# Nanobody variants against a bacterial MIP18 family-like domain-containing protein

Target sequence: MGVESDEQYRQGTGRMTDQVQNREESLREALRVVIDPEIGMNVVELGLIRGIEIHEDRAHITMIMTTPFCPYAPQLLEQVRRTAQEFLNLPTTIEMGLEMWDPSMMEDGAADDWGLF

Starting nanobody, numbered sequentially along the chain: EVQLLESGGGEVQPGGSLRLSCAASGFTFSHSVMSWYRQAPGKQREWVSTILRSGSTTYAESVKGRFTISRDNAKNTLYLQMSSLRAEDTAVYYCAKVEGILGSEGPYIYKYWGQGTLVTVKP

Co-folded model of the target and the binder:
Amino acid sequence: MGVESDEQYRQGTGRMTDQVQNREESLREALRVVIDPEIGMNVVELGLIRGIEIHEDRAHITMIMTTPFCPYAPQLLEQVRRTAQEFLNLPTTIEMGLEMWDPSMMEDGAADDWGLF
Amino acid sequence: EVQLLESGGGEVQPGGSLRLSCAASGFTFSHSVMSWYRQAPGKQREWVSTILRSGSTTYAESVKGRFTISRDNAKNTLYLQMSSLRAEDTAVYYCAKVEGILGSEGPYIYKYWGQGTLVTVKP
């Protein structure tokens, strides 16, 4: 595996904490199918997924938008919630976070490759 | 100044194909995020597809598998190859340059638009 990508399996522990992190990382990858229609880039590479809480019986996601008053916000939030629920097979809730989006939240290297800023 | 000029629209039968072009000038095309949008009569403009500087592409679910966005950086031209066209694809298609702007109140996303080209898929 590559240097930055192979660190996904880093610690090699079989504990509950590592399993939750692996599920969180897998969910993040699954959410890359959800596209922000204001920009046409996925919600993960833009850094819009700010929190993921996965419990045994439910999950909760915190997400932000690239612009205030995004007209697509309700649909985008629901698309993320539904995608996460289908991936995890757990009842999933979502909320809009309070952070203002900033280009520094975009994934490293991906921002250079994407050419947005 | 940014200029975008779409062409290639026209009338086509259901199941047909068209290729739209967008000639771009006034900016460094190879470094830009470019998108197609469309607007049917009486409806809000909707996103169709985006191509990134890297060449990575994304599509609205309604067009995935039927439309292909591409760019020719040497010709400063954006393309949309449309196939398996349906009546619901009838719209004015707009080329857009998508730009992030760092304003004093924080970043925001701005779009420069072309004039549009009409695609009509006959019923």
């Amino acid at each position: 595996m590559g240097v930055e990508s192979d660190e996904q399996y880093r610690q090699g522990t079989g504990r509950m904490t590592d399993q939750v992190q692996n599920r969180e990382e897998s969910l993040r990858e699954a959410l890359r199918v959800v596209i922000d229609p204001e920009i046409g880039m996925n919600v993960v590479e833009l850094g819009l997924i700010r929190g993921i809480e996965i419990h045994e019986d439910r999950a909760h996601i915190t997400m932000i938008m690239t612009t205030p008053f995004c007209p697509y916000a309700p649909q985008l939030l629901e698309q993320v919630r539904r995608t996460a629920q289908e991936f995890l097979n757990l009842p999933t809730t979502i909320e809009m976070g309070l952070e203002m989006w900033d280009p520094s939240m975009m994934e490293d290297g991906a921002a250079d490759d994407w050419g947005l800023f | 100044e940014v200029q975008l000029l779409e062409s290639g629209g026209g009338e086509v039968q259901p199941g047909g194909s068209l290729r739209l072009s967008c000639a771009a000038s006034g900016f460094t095309f190879s470094h830009s995020v470019m998108s197609w949008y469309r607007q049917a009569p009486g409806k809000q403009r909707e996103w169709v597809s985006t191509i990134l500087r890297s060449g990575s592409t994304t599509y609205a679910e309604s067009v995935k598998g039927r439309f292909t966005i591409s760019r020719d950086n040497a010709k400063n031209t954006l393309y949309l190859q449309m196939s398996s066209l349906r009546a619901e694809d009838t719209a004015v298609y707009y080329c857009a340059k998508v730009e992030g702007i760092l304003g004093s109140e924080g970043p925001y996303i701005y779009k420069y638009w072309g004039q549009g080209t009409l695609v009509t898929v006959k019923p």

All structures and binding effects described here are predicted by computation rather than measured in a laboratory.

## 1. Gly100Phe

Gly100Phe, in the nanobody's CDR3 loop, is predicted to strengthen binding. Glycine offers only a backbone hydrogen bond to target Leu116, whereas phenylalanine lies against target Trp101, Trp114 and Leu116. Covering this hydrophobic patch probably outweighs the loss of that bond and of some other CDR3 contacts. This variant becomes the current lead.

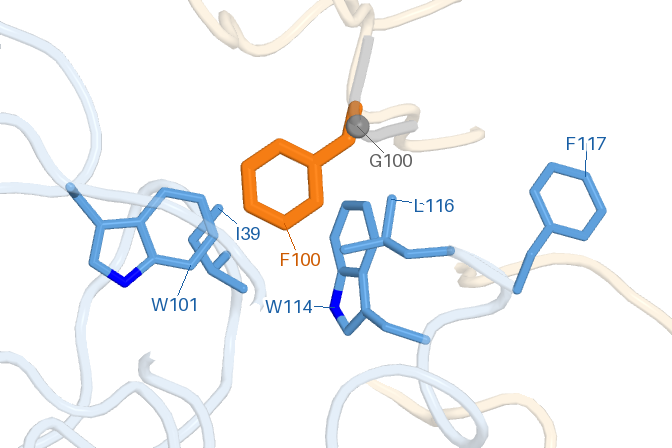
Gly100Phe with target Trp101, Trp114 and Leu116, showing the old side chain in gray, the new one in orange and target residues in blue. Here and below, any dashes link polar atoms that lie close in one sampled model; a bond that most other predictions lack is treated as absent in the text.

## 2. Val33Ile

With Val33Ile in CDR1, computed binding goes down. Valine rests against target Trp114, but the isoleucine variant cannot be placed reliably on the target. The extra methyl group may crowd a snug site, though there are no contacts to confirm this. Valine stays.

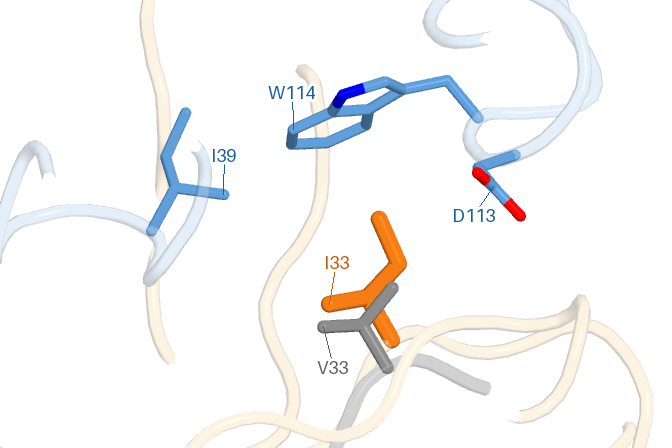
Val33Ile beside target Ile39, Asp113 and Trp114.

## 3. Ser56Arg

The CDR2 mutation Ser56Arg makes the nanobody more likely to bind, by the model. Serine only grazes target Asp113, while the long, positively charged arginine forms salt bridges with target Glu45 and Asp113. Matching this acidic patch is the likely source of the gain, and Arg56 joins the current lead.

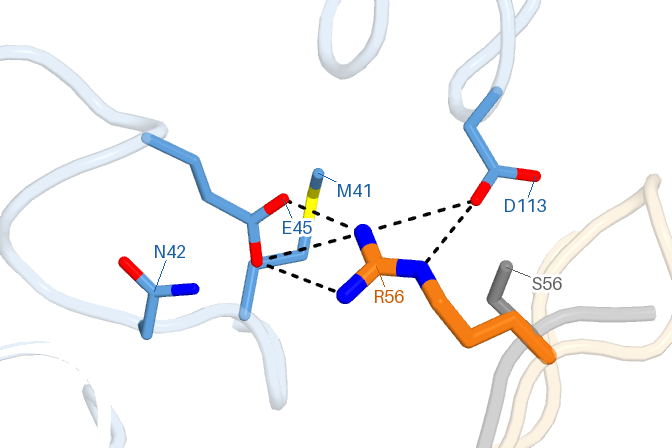
Ser56Arg with target Glu45 and Asp113.

## 4. Phe100Leu/Pro107Tyr

Computed binding goes up with the CDR3 pair Phe100Leu/Pro107Tyr. Leucine keeps phenylalanine's contacts with target Trp101 and Trp114 but gives up Pro103 and Leu116. Tyrosine sits against target Pro103, where proline reaches both Pro103 and Trp101. These contacts do not explain the gain, and neither mutation can be credited alone. Both are carried forward.

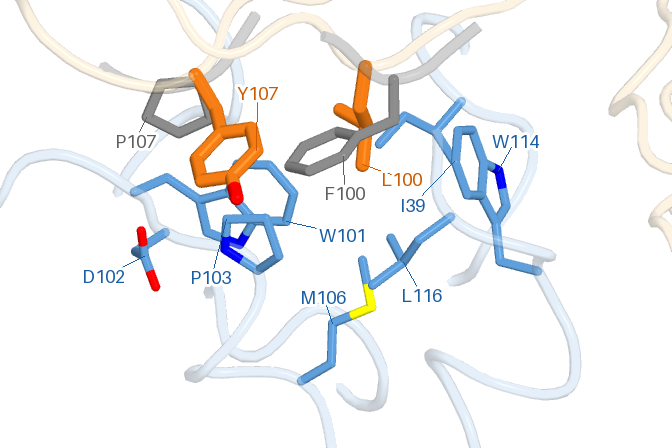
Phe100Leu/Pro107Tyr among target Trp101, Pro103, Trp114 and Leu116.

## 5. Leu100Tyr/Tyr107Glu

Leu100Tyr/Tyr107Glu, at the same CDR3 positions, is predicted to weaken binding greatly. Tyr100 adds target Pro103 and Leu116 to the tryptophans that leucine covers, but Glu107 merely brushes target Trp101, Asp102 and Pro103. Plausible costs are lost ring packing at 107, a negative charge near Asp102, or a buried hydroxyl at 100. The pair cannot separate these, and neither mutation is kept.

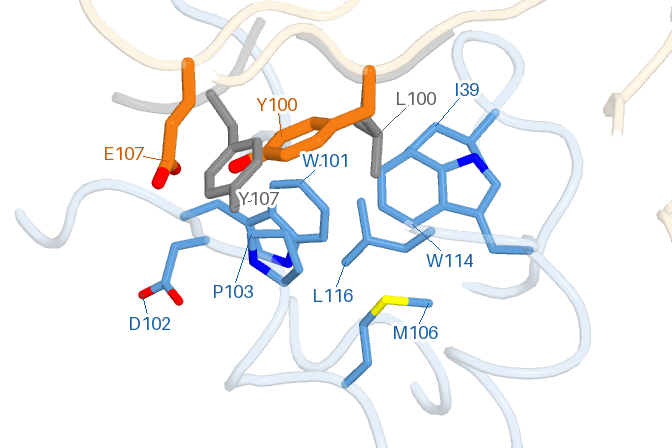
Leu100Tyr/Tyr107Glu with target Trp101, Asp102, Pro103 and Trp114.

## 6. Leu52Tyr/Arg56Lys

The CDR2 variant Leu52Tyr/Arg56Lys is far less likely to bind, by the model. Tyrosine keeps leucine's contacts with target Met41 and Asp113, adds Trp114, and hydrogen bonds to the backbone of Ile39 and Gly40. Lysine preserves arginine's salt bridges. However, nanobody Thr50 and Thr58 lose their packing against target Gly40, so the new bonds may come at the expense of the surrounding fit. The current lead stands.

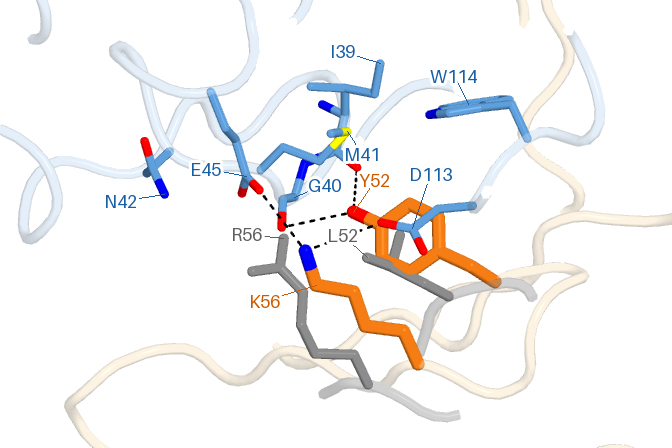
Leu52Tyr/Arg56Lys with target Gly40, Met41, Glu45 and Asp113.

## 7. Thr50Tyr/Arg53Thr

Thr50Tyr/Arg53Thr, also in CDR2, leaves computed binding about level. Thr50 touches only target Gly40, while tyrosine also covers Pro37 and Ile39 and hydrogen bonds to the backbone of Pro37 and Glu38. Thr53 bonds to the backbone of target Trp114 and Gly115, which arginine hardly reaches. Losses elsewhere, including the hydrogen bond from nanobody Ser54 to target Asp113, may cancel these gains. The pair is not adopted.

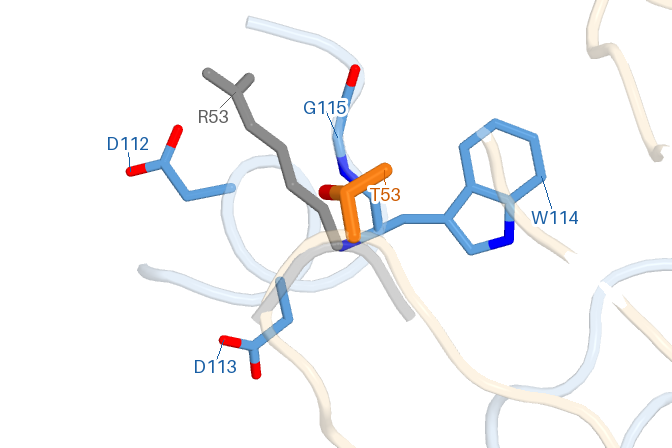
Arg53Thr beside target Asp112, Asp113, Trp114 and Gly115.

## 8. Arg56Ile

Arg56Ile in CDR2 is predicted to weaken binding. The salt bridges to target Glu45 and Asp113 disappear, and isoleucine finds no lasting contact in their place. A short hydrocarbon side chain appears to offer little to these carboxylates, so arginine remains.

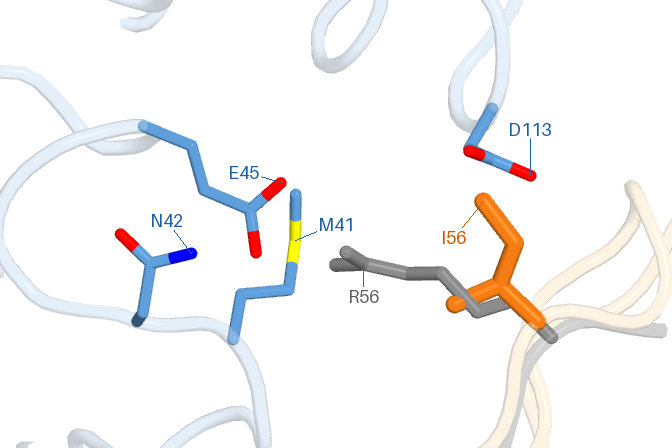
Arg56Ile with target Met41, Glu45 and Asp113.

## 9. Leu52Ile

Computed binding is essentially unchanged by Leu52Ile in CDR2. Like leucine, isoleucine lies against target Met41 and Asp113, and it also reaches Trp114. The site seems to accept either branching pattern, and the current lead keeps leucine.

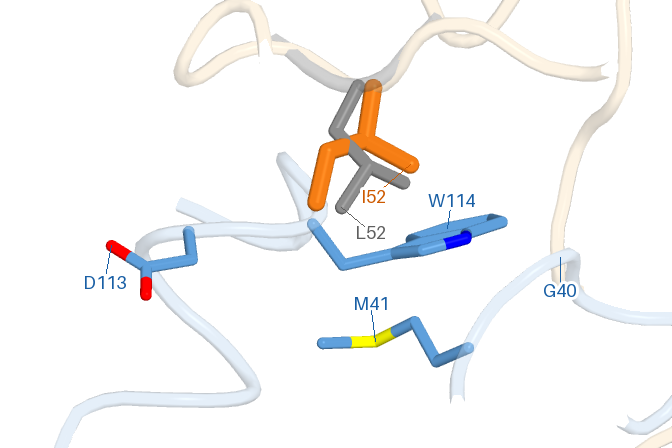
Leu52Ile beside target Met41, Asp113 and Trp114.

## 10. Leu52Phe

With Leu52Phe, the nanobody is about as likely to bind, by the model. The ring adds target Gly40 and Trp114 to leucine's contacts, while nanobody Thr50 loses its contact with Gly40. There appears to be room for an aromatic ring but no net reward for one, and leucine again stays.

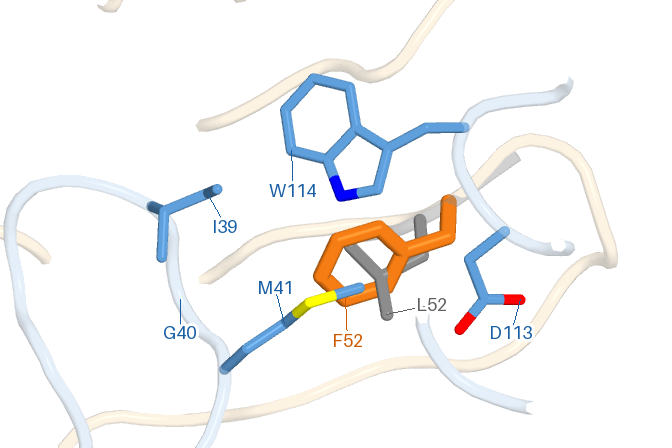
Leu52Phe with target Gly40, Met41, Asp113 and Trp114.

## 11. Arg56Val

Computed binding goes down with Arg56Val in CDR2. Valine makes no stable contact where arginine pairs with target Glu45 and Asp113. New contacts elsewhere, such as nanobody Tyr107 against target Leu116, apparently cannot replace the charge pairing. The variant is set aside.

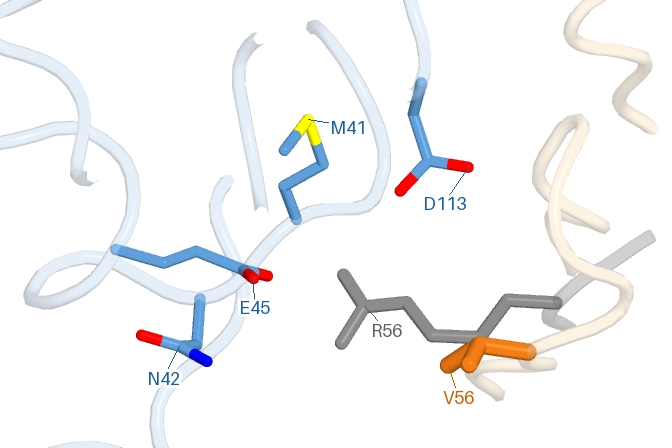
Arg56Val with target Asn42, Glu45 and Asp113.

## 12. Val98Ile

Val98Ile in CDR3 is predicted to leave binding much as it is. Valine rests on target Trp114, and the larger isoleucine extends to Ile39 as well. The added methyl group seems to fit this hydrophobic surface without clear benefit, so the current lead retains valine.

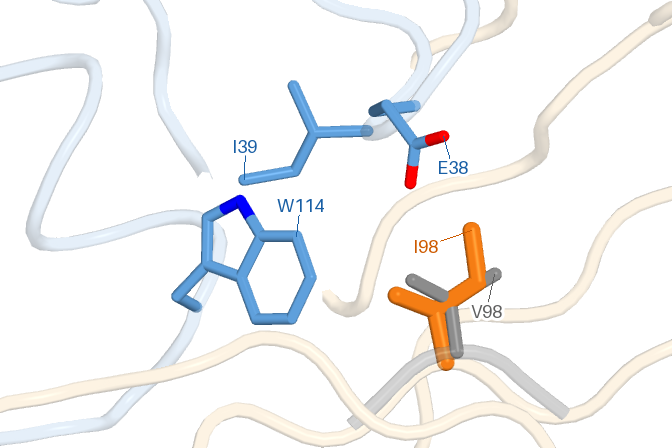
Val98Ile beside target Glu38, Ile39 and Trp114.

## 13. Thr58Pro

Thr58Pro in CDR2 makes the nanobody less likely to bind, by the model. Threonine both touches target Gly40 and hydrogen bonds to its backbone. Proline keeps the touch without the bond, and nanobody Thr50 also loses contact with Gly40. The missing hydroxyl is a likely cause, though proline's rigid backbone could contribute. Threonine is retained.

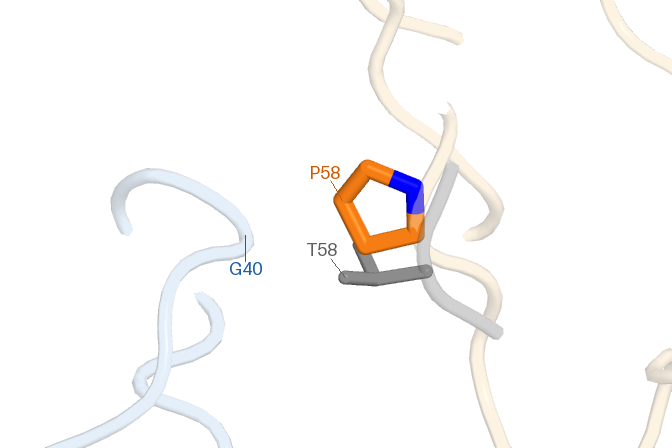
Thr58Pro next to target Gly40.

## 14. Ile109Asn

The CDR3 mutation Ile109Asn is predicted to weaken binding. Isoleucine lies across target Glu38 and Ile39, whereas asparagine contacts only Glu38. The side chains are similar in size, which suggests that a polar amide is a poor substitute for hydrophobic contact with Ile39. The current lead is unchanged.

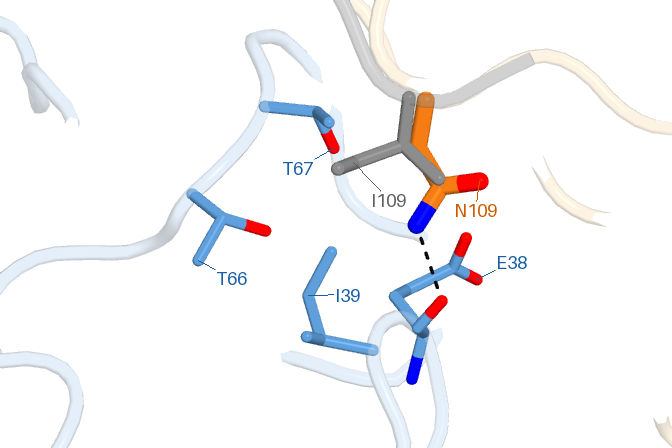
Ile109Asn with target Glu38, Ile39, Thr66 and Thr67.

## 15. Arg56Tyr

A nanobody carrying Arg56Tyr is less likely to bind, by the model. Tyrosine is large and can form hydrogen bonds, yet it settles on no target residue in place of the salt bridges to Glu45 and Asp113. Size without positive charge seems insufficient at this CDR2 position, and arginine stays.

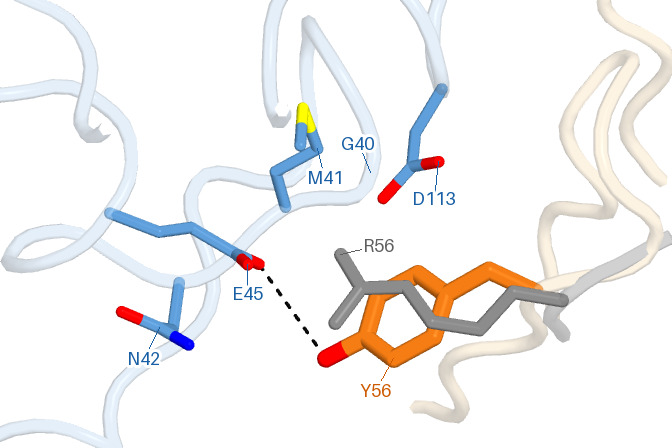
Arg56Tyr with target Gly40, Glu45 and Asp113.

## 16. Thr58Ile

With Thr58Ile in CDR2, computed binding goes down. Isoleucine leans on target Ile35 and gives up both the packing and the hydrogen bond at Gly40. Since proline also loses this bond, the threonine hydroxyl looks like the important feature. The mutation is dropped.

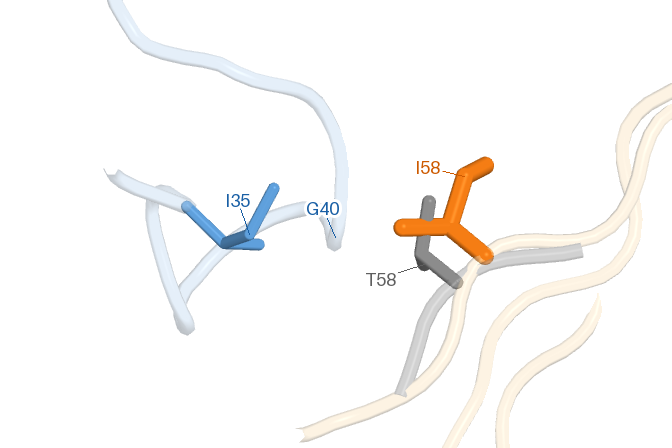
Thr58Ile with target Ile35 and Gly40.

## 17. Arg56Lys

On its own, Arg56Lys leaves computed binding about the same. Lysine keeps the salt bridge to target Glu45 but not the one to Asp113, suggesting that a positive charge reaching Glu45 is enough. It also points to Leu52Tyr, alone or combined with lysine, as the source of the large loss in variant 6. The current lead keeps arginine.

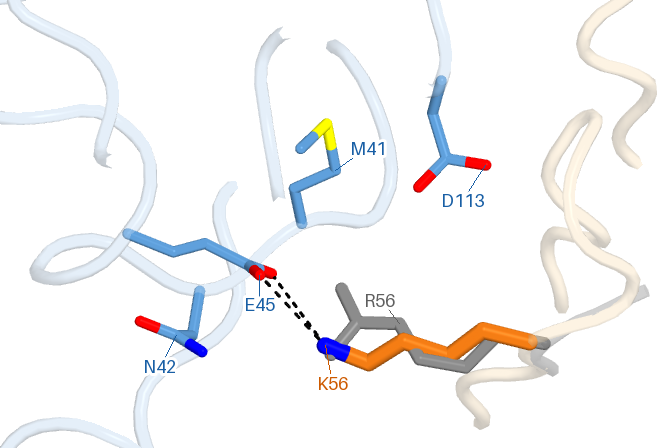
Arg56Lys beside target Glu45 and Asp113.

## 18. Thr50Asp/Ser54Leu

The CDR2 pair Thr50Asp/Ser54Leu is predicted to weaken binding severely. In the current lead, Thr50 touches target Gly40 and Ser54 hydrogen bonds to target Asp113. The variant has no dependable bound arrangement, so any explanation is tentative. Aspartate may bury an unpaired charge, and leucine cannot make serine's side-chain bond. Neither mutation is carried forward.

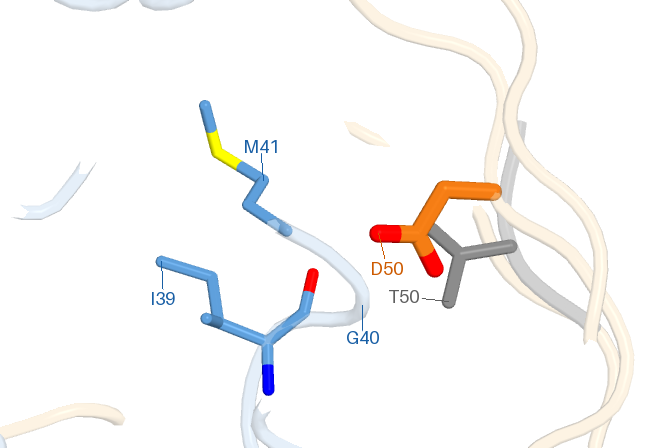
Thr50Asp with target Ile39, Gly40 and Met41.

## 19. Arg56His

Computed binding goes down with Arg56His in CDR2. Histidine only skims target Asp113, the salt bridges are gone, and the nanobody's framework loses contacts with target Tyr72 and Gly40. Shorter than arginine and mostly uncharged at neutral pH, histidine probably cannot serve as the positive partner here. Arginine remains.

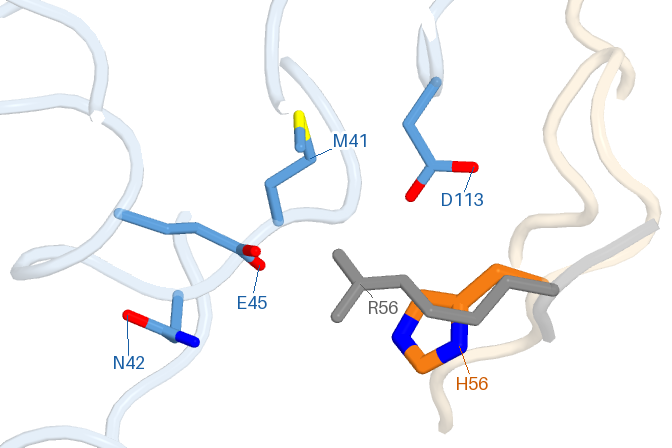
Arg56His with target Met41, Asn42, Glu45 and Asp113.

## The best design and what this target favors

The best design is variant 4, which carries Ser56Arg/Gly100Leu/Pro107Tyr relative to the start. It is far more likely to bind than the starting nanobody, by the model, although its interface is predicted with only moderate confidence.

Final sequence: EVQLLESGGGEVQPGGSLRLSCAASGFTFSHSVMSWYRQAPGKQREWVSTILRSGRTTYAESVKGRFTISRDNAKNTLYLQMSSLRAEDTAVYYCAKVELILGSEGYYIYKYWGQGTLVTVKP

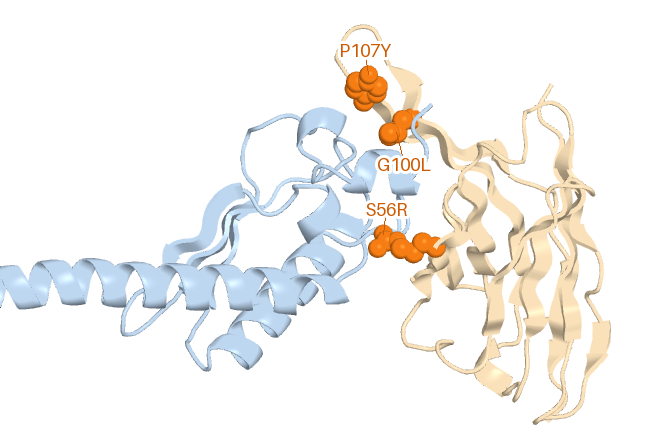
The final complex, with the target in pale blue, the nanobody in pale orange and the side chains that differ from the start as orange spheres.

In CDR2, the predictions favor a long, positively charged side chain at 56, facing target Glu45 and Asp113. Arginine and lysine serve about equally, while isoleucine, valine, tyrosine and histidine fall short. Threonine is preferred to proline or isoleucine at 58, probably for its bond to the backbone of target Gly40. Position 52, against target Met41, accepts leucine, isoleucine or phenylalanine.

In CDR3, the predictions favor hydrophobic cover: leucine or phenylalanine at 100 against target Trp101 and Trp114, valine or isoleucine at 98 against Trp114, and isoleucine at 109 against Ile39. Nanobody Tyr107 lies on target Pro103, but its benefit is seen only together with Leu100. Framework residues Tyr37 and Trp47 meet the target loop around Pro37, and CDR3 Lys111 pairs with target Glu38, though no variant tests them.

The predictions argue against removing the charge at 56, enlarging Val33 to isoleucine, or placing asparagine at 109. They most strongly disfavor Leu100Tyr/Tyr107Glu, Leu52Tyr/Arg56Lys and Thr50Asp/Ser54Leu. Extra contacts alone often leave computed binding level, so a new side chain should match the chemistry it faces and preserve the fit of its neighbors.